An isoleucine on the target's C-terminal tail is the most distinctive residue of this site, a hydrophobic side chain on a loop that extends from a β-strand. The target is the sulfur carrier subunit of molybdopterin synthase from Actinomycetes.

Its sequence is: MTIDVKLPAALASECGGARHLDVDAPPGATLADVLDQIAAAHPRLGRRLRDEAGKLRRYVNIYIGDDESRRLQGLDTPVDGKDIQILPSIAGG

The starting design is a 94-residue minibinder: SKYPKTEPTKNATEDQLELPAELNILYDRVVRKSRADVINIMMDVMDFADGQMKKDDLIKSVRKKVKKIRKDADGKTKKMLDKFLKKLEKVARQ

Here is the predicted structure of the unmutated complex.
Amino acid sequence: MTIDVKLPAALASECGGARHLDVDAPPGATLADVLDQIAAAHPRLGRRLRDEAGKLRRYVNIYIGDDESRRLQGLDTPVDGKDIQILPSIAGG
Amino acid sequence: SKYPKTEPTKNATEDQLELPAELNILYDRVVRKSRADVINIMMDVMDFADGQMKKDDLIKSVRKKVKKIRKDADGKTKKMLDKFLKKLEKVARQ
Repeated sequence: MTIDVKLPAALASECGGARHLDVDAPPGATLADVLDQIAAAHPRLGRRLRDEAGKLRRYVNIYIGDDESRRLQGLDTPVDGKDIQILPSIAGG
Repeated sequence: SKYPKTEPTKNATEDQLELPAELNILYDRVVRKSRADVINIMMDVMDFADGQMKKDDLIKSVRKKVKKIRKDADGKTKKMLDKFLKKLEKVARQ
């Protein structure tokens, strides 16, 4: 099962300008599994998304379908074939 | 040494910073089925700020999504959507 990960232009610069990444997400794949594939293919983008401990950076918001991941199970959330959008959080402190 | 007072006219930079905060509030206030449109507006705004979308395309795209969100929104949220649109158009003109 292939899902689409959509990026704003600011993040696409870390993966050759690609605004969309196709990620293989078999049944049961979690957000962490998706981000692992992204980091393997695009290490600089991966480092912008998670810290050295593998935790999602505080100023990065990821939407699985219509739901913000931190309101679900975070990195452990099953993606269930839903498309994903990654949006850095602007300001706020 | 003295600083000039920060006075009274907002500039485009302040309005630009306010747009993402307003969108985060809207995401929380809209009915669940409208959240996709708010997320897509967030993406449009980021692309415009990064120079990847022309102002007329931004305004057209955001108006369409706001109209759709408005159908299911309560009165307070409708006012927030209208205020957001006015601010967006102001920012886009600069």

The structures and outcomes here all come from a prediction model, with no binding measured. Every edit is in the binder, and each design is built on and compared with the current lead, initially the starting design.

What does Asp50→Leu do in helix 2, where the aspartate rests against the target's Ala9? The design ranks far lower than the start and is dropped. The model cannot place it reliably on the target, so there are no new contacts to explain the loss.

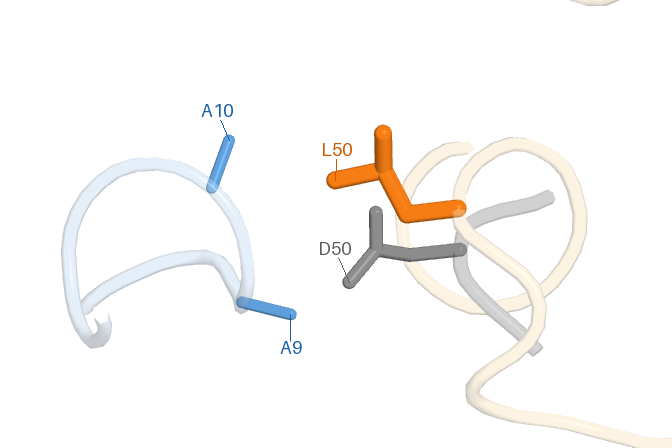
Asp50→Leu is shown near the target's Ala9 and Ala10, with the old side chain gray, the new one orange and target residues blue. Each close-up shows one of several predicted models, with close polar atoms joined by dashes; a bond that most other predictions lack is treated as absent in the text.

Asp47, also in helix 2, hydrogen-bonds to the backbone of the target's Ala9 and forms a salt bridge with its Arg19. How does Asp47→Ile fare? It is predicted to diminish binding sharply, and no dependable pose emerges. Isoleucine can make neither polar interaction, which is the likely cost.

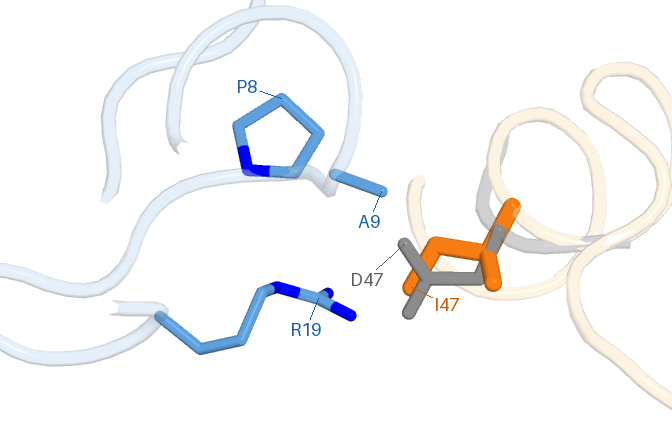
Asp47→Ile is laid onto the earlier design's pose beside the target's Pro8, Ala9 and Arg19.

What follows from Ala36→Lys, at a helix 2 position that grazes the target's Asp66? This design scores above the start and becomes the current lead. The lysine brushes the target's Asp66 and Gln85, while the binder's Ile39 stops packing on Asp66. A positive charge near an acidic loop may help, although no salt bridge appears.

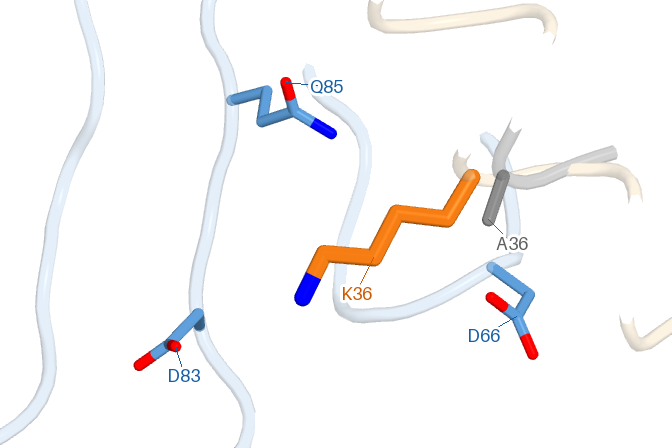
Ala36→Lys appears with the target's Asp66, Asp83 and Gln85.

Does Arg32→His matter, given that this helix 2 arginine forms a salt bridge with the target's Asp67? The ranking hardly moves, and the current lead stays. Histidine hydrogen-bonds to Asp67 and lies against the neighboring Asp66, plausibly making up for the lost charge pair.

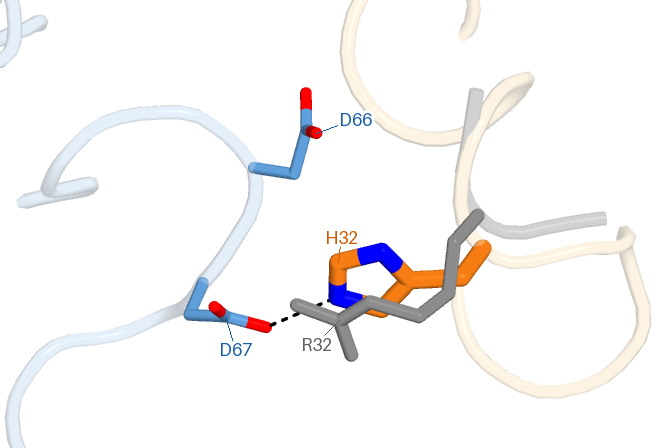
Arg32→His is drawn beside the target's Asp66 and Asp67.

Met43 in helix 2 lies across the target's Lys6, Leu7, Pro8 and Leu87, and the binder's loop residue Gln52 meets the target's Ala9. What comes of Met43→Asn/Gln52→Phe? By the model, the design is far less likely to bind, and its placement is uncertain. A short polar asparagine probably cannot cover the methionine's largely nonpolar patch, but the bulky phenylalanine may share the blame.

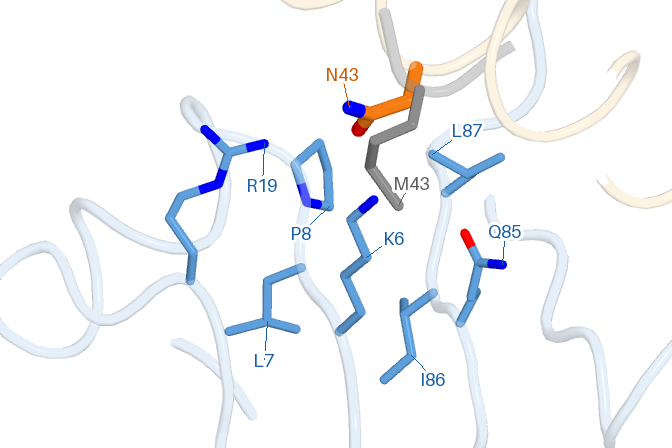
Met43→Asn is shown among the target's Lys6, Leu7, Pro8 and Leu87.

Tyr27 in helix 1 packs against the target's Tyr63 and Arg71 and hydrogen-bonds to its backbone at Asp66 and Glu68. How does Tyr27→Phe/Asp47→Glu do, also changing the partner of the target's Ala9 and Arg19? It scores far below the current lead, with no trustworthy pose. Phenylalanine lacks the hydrogen-bonding hydroxyl, and glutamate holds its charge farther out; either or both could be responsible.

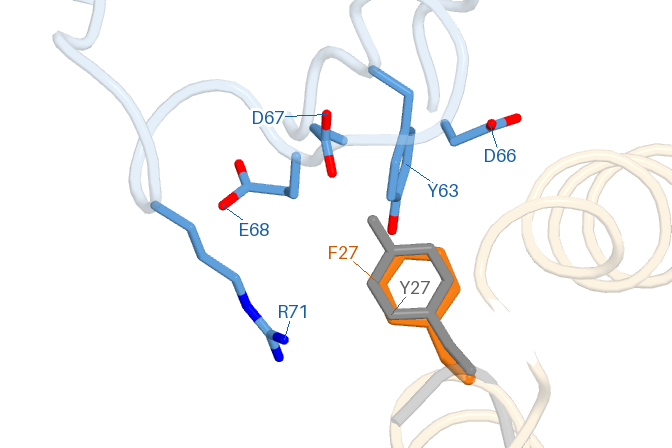
Tyr27→Phe is overlaid on the earlier design's pose near the target's Tyr63, Asp66, Glu68 and Arg71.

What about Pro20→Ala/Gln52→Ala, where the helix 1 proline skims Ile90, the target's tail isoleucine, and the glutamine rests on the target's Ala9? The pair is predicted to boost binding, and both edits enter the current lead. Ala20 settles against Ile90, while Ala52 only brushes Ala9. The binder's Tyr3 also gains packing on the target's Arg47 and Asp51, and the backbone of binder Pro4 hydrogen-bonds to target Arg57. Alanine may let the helix sit better against the tail, though neither edit is tested alone.

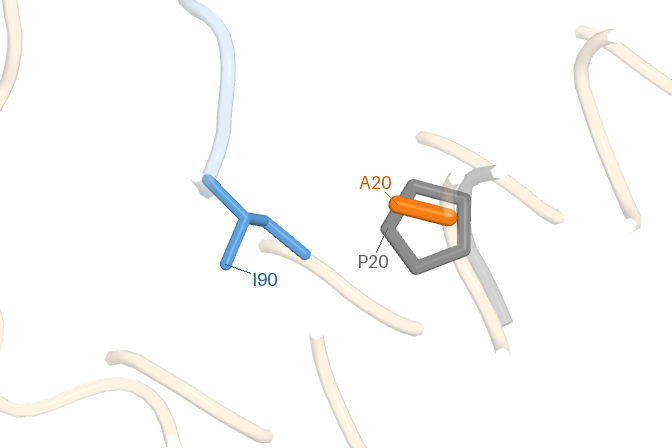
Pro20→Ala is drawn with the target's Ile90.

Val45 in helix 2 also packs against the target's Ile90, so what is the effect of Val45→Ile? The design ranks lower and is set aside. The new side chain makes only glancing contact with Ile90, and the binder's Tyr3 and Pro4 lose contacts with the target's Arg47, Glu52 and Arg57. The extra carbon may nudge the binder out of a close fit.

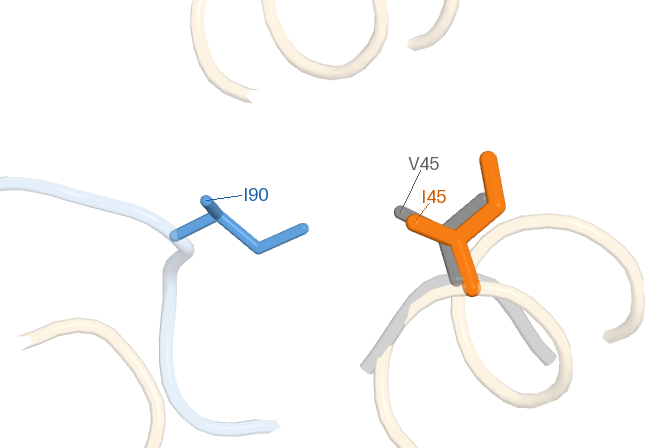
Val45→Ile appears next to the target's Ile90.

How does Asn40→Ala fare in helix 2, where the asparagine hydrogen-bonds to the target's Lys6? It scores about level with the current lead and is not kept. Alanine has no consistent partner, while the binder's Leu17 picks up the target's Gly92. The hydrogen bond seems dispensable.

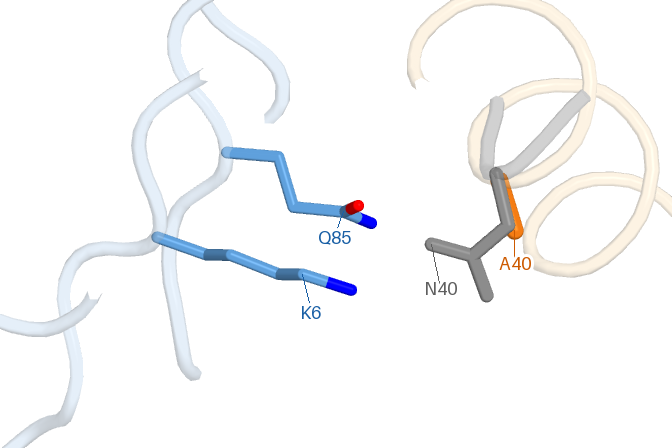
Asn40→Ala is shown with the target's Lys6 and Gln85.

Ala12, in a binder loop, lightly touches the target's Ile90. What does Ala12→Leu bring? Predicted binding is essentially unchanged, and the current lead stands. Leucine finds no lasting contact. The binder's Pro4 and Leu17 lose their respective contacts with the target's Arg57 and Ala91, apparently at little cost.

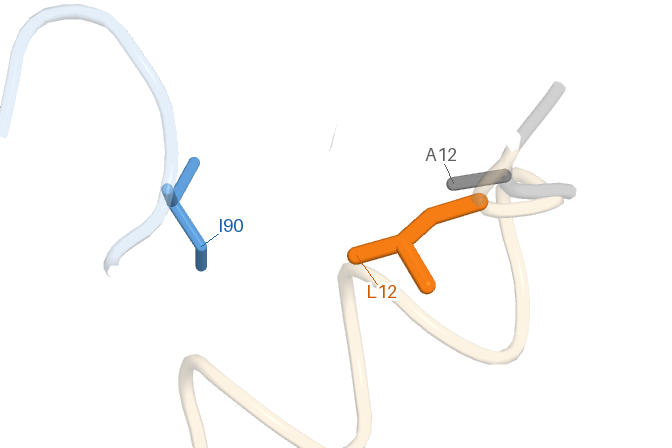
Ala12→Leu is pictured with the target's Ile90.

What happens with Pro8→Leu, in the binder's N-terminal loop, where proline sits against the target's Pro88? The design is more likely to bind, by the model, and takes over as the current lead. Leucine keeps Pro88 and reaches the target's Leu11 and Tyr59, probably filling this hydrophobic patch more fully. Nearby, the binder's Thr6 packs on Tyr59, and its Glu7 hydrogen-bonds to that tyrosine and forms a salt bridge with the target's Arg48. Binder Tyr3 gives up the target's Arg47, Asp51 and Glu52.

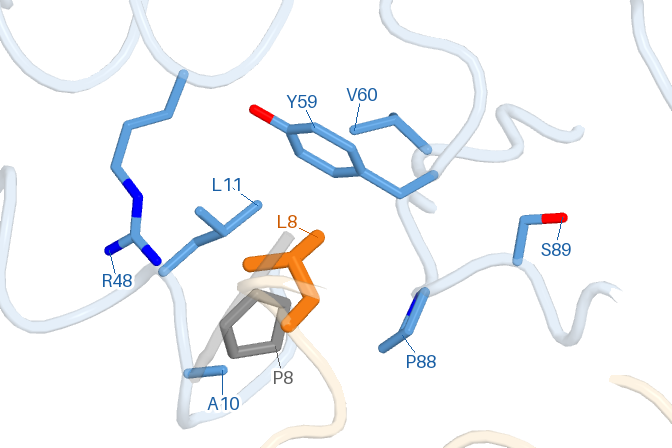
Pro8→Leu is shown among the target's Leu11, Arg48, Tyr59 and Pro88.

Where does Ala21→Met rank, replacing a helix 1 alanine that just reaches the target's Ile90? It lands alongside the current lead and is not adopted. Methionine packs against the target's Ile90 and Ala91, but more contact with the tail here brings no evident gain.

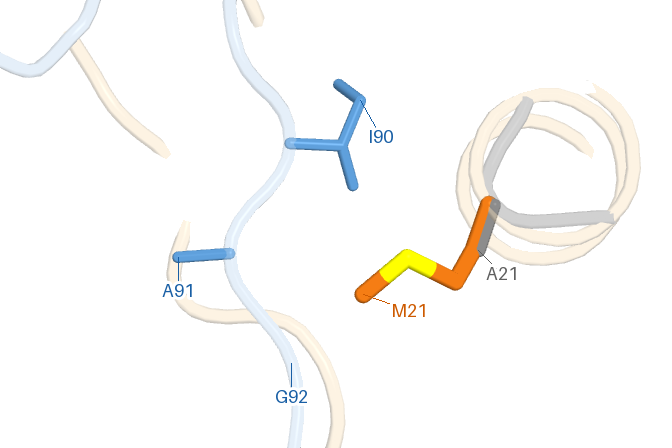
Ala21→Met appears beside the target's Ile90, Ala91 and Gly92.

In the current lead, Asp50 only grazes the target's Ala10. What does Asp50→Ala do? The design is about as likely to bind, by the model, and aspartate stays. Alanine makes no steady contact, suggesting that the acid is unnecessary in this background.

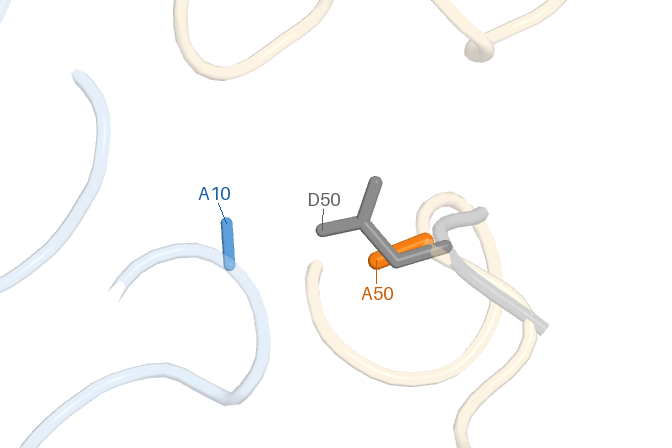
Asp50→Ala is drawn near the target's Ala10.

How about Asn40→Trp, now that the asparagine merely brushes the target's Lys6 and Gln85? The ranking is much the same, so the edit is left behind. Tryptophan packs against both residues. With alanine also tolerated, side-chain size seems to matter little here.

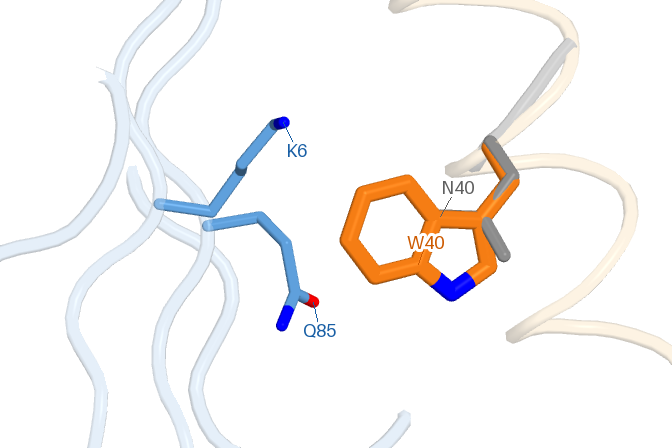
Asn40→Trp is pictured with the target's Lys6 and Gln85.

In the binder's N-terminal loop, Tyr3 rests on the target's Gly92, while Glu7 pairs with the target's Arg48 and both packs and hydrogen-bonds with its Tyr59. What results from Tyr3→Phe/Glu7→Tyr? The design scores on a par with the current lead, which remains. Phe3 touches the target's Ile90 and Gly92; Tyr7 hydrogen-bonds to the target's Glu14 and Arg48 and lies against Arg48 and Tyr59. Binder Lys36 also meets target Gly65. These contacts may offset the missing salt bridge.

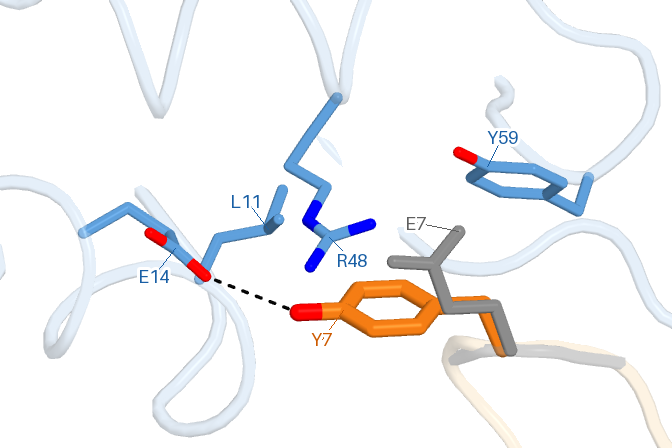
Glu7→Tyr is shown with the target's Leu11, Glu14, Arg48 and Tyr59.

What does Ala20→Thr/Arg32→Tyr do, with the alanine lying on the target's Ile90 and the arginine paired with its Asp67? Predicted binding holds steady, and neither edit is kept. Threonine still meets Ile90, while tyrosine packs on the target's Asp66 and Asp67 and hydrogen-bonds to the latter. Binder Lys36 again reaches target Gly65. As with histidine, a hydrogen bond from position 32 appears sufficient.

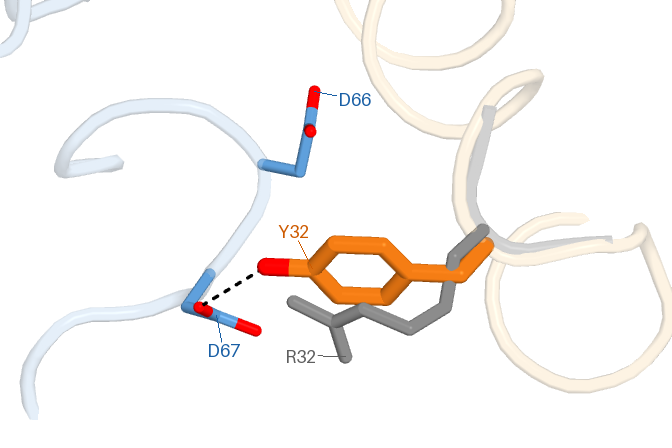
Arg32→Tyr appears with the target's Asp66 and Asp67.

The binder's Leu8 covers the target's Leu11, Tyr59 and Pro88, and Ile39 in helix 2 lies on the target's Tyr63, Asp66 and Gln85. How does Leu8→Gln/Ile39→Ser fare? It ranks far lower than the current lead. Gln8 keeps Leu11 and Pro88 but loses Tyr59, and Ser39 offers only a hydrogen bond to Gln85. Although binder Thr9 now meets Pro88, reduced hydrophobic packing is the likely cause, with each edit's share unknown.

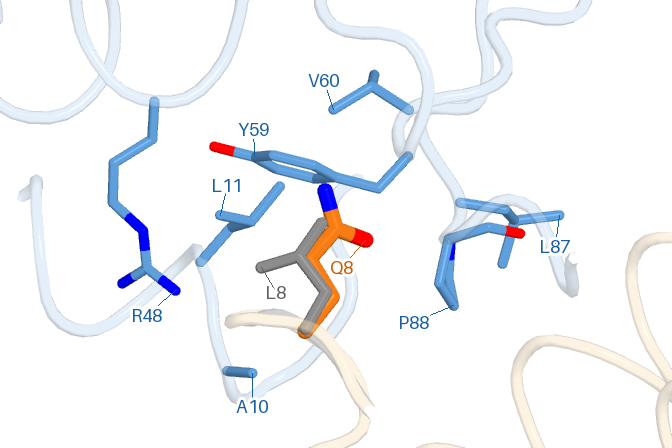
Leu8→Gln is drawn among the target's Leu11, Tyr59 and Pro88.

What comes of Ala21→Met/Asp50→Trp, at positions that skim the target's Ile90 and Ala10, respectively? No real change in rank follows, and the current lead is retained. Methionine lies against the target's Ile90 and Gly92, and tryptophan against its Ala9 and Ala10. Since so large a residue is tolerated at position 50, bulk or lost charge alone cannot explain the earlier leucine result; the different background may matter.

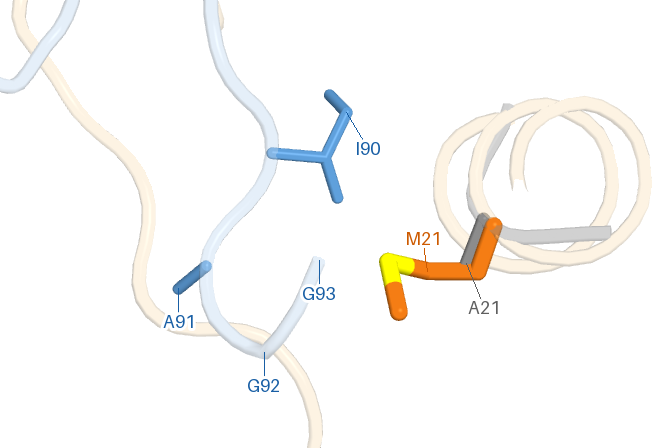
Ala21→Met is shown along the target's Ile90, Ala91, Gly92 and Gly93.

How does Leu8→Ile/Tyr27→Met do, changing the leucine on the target's Leu11, Tyr59 and Pro88, and the tyrosine that engages its Tyr63, Arg71 and acidic loop backbone? The pair is predicted to diminish binding and is dropped. Ile8 keeps the leucine's partners, but Met27 only grazes the target's Tyr63 and Asp66, without the hydrogen bonds. Binder Glu7 loses its salt bridge to target Arg48, binder Arg35 leaves target Arg71 for Asp66, and binder Asp50 packs on target Ala10. Losing the tyrosine is a plausible cause, though the edits are not separated.

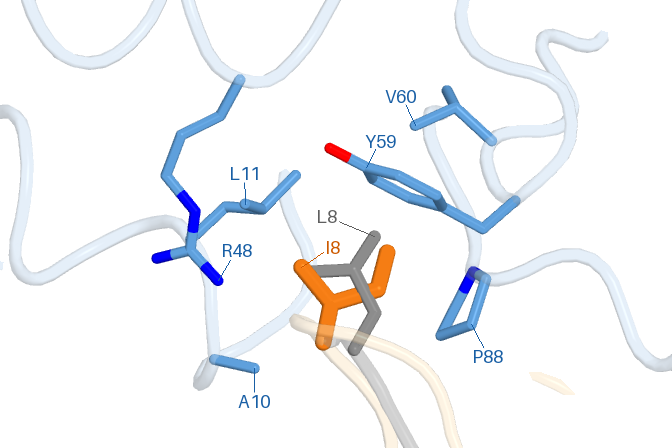
Leu8→Ile appears with the target's Leu11, Arg48, Tyr59 and Pro88.

The best design overall carries Pro8→Leu/Pro20→Ala/Ala36→Lys/Gln52→Ala, ranks far higher than the start and has a confidently predicted interface.

Its sequence is: SKYPKTELTKNATEDQLELAAELNILYDRVVRKSRKDVINIMMDVMDFADGAMKKDDLIKSVRKKVKKIRKDADGKTKKMLDKFLKKLEKVARQ

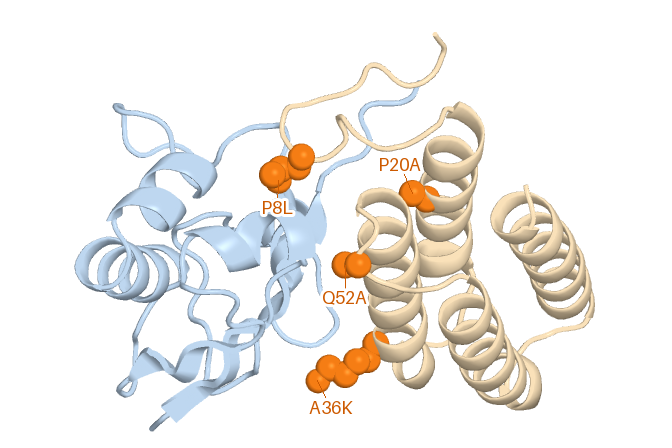
The whole final complex shows the target in pale blue and the binder in pale orange, with side chains that differ from the start as orange spheres.

The predictions favor a binder with hydrophobic packing flanked by precisely placed polar groups. Leucine at binder position 8 suits the target's Leu11, Tyr59 and Pro88. In helix 2, Ile39, Met42, Met43 and Met46 cover the surface around the target's Tyr63, Leu87, Pro8 and Pro88. Alanine at position 20, introduced together with alanine at 52, fits against the target's Ile90, and threonine is also tolerated there.

Among polar residues, the predictions favor aspartate at 47 for the target's Ala9 backbone and Arg19, and tyrosine at 27 for its Asp66 and Glu68 backbone. That acidic loop is also suited by lysine at 36 and a hydrogen-bond donor at 32. The binder's Glu7 and Asp28 pair with the target's Arg48 and Arg71, although Glu7 appears replaceable and Asp28 is untested.

By the model, the edits to avoid are isoleucine at 47 or 45 and, at least in the starting background, leucine at 50. Paired edits also caution against replacing Tyr27 or putting polar side chains at 8, 39 and 43. Extra bulk at 12, 21 or 40 brings no predicted benefit.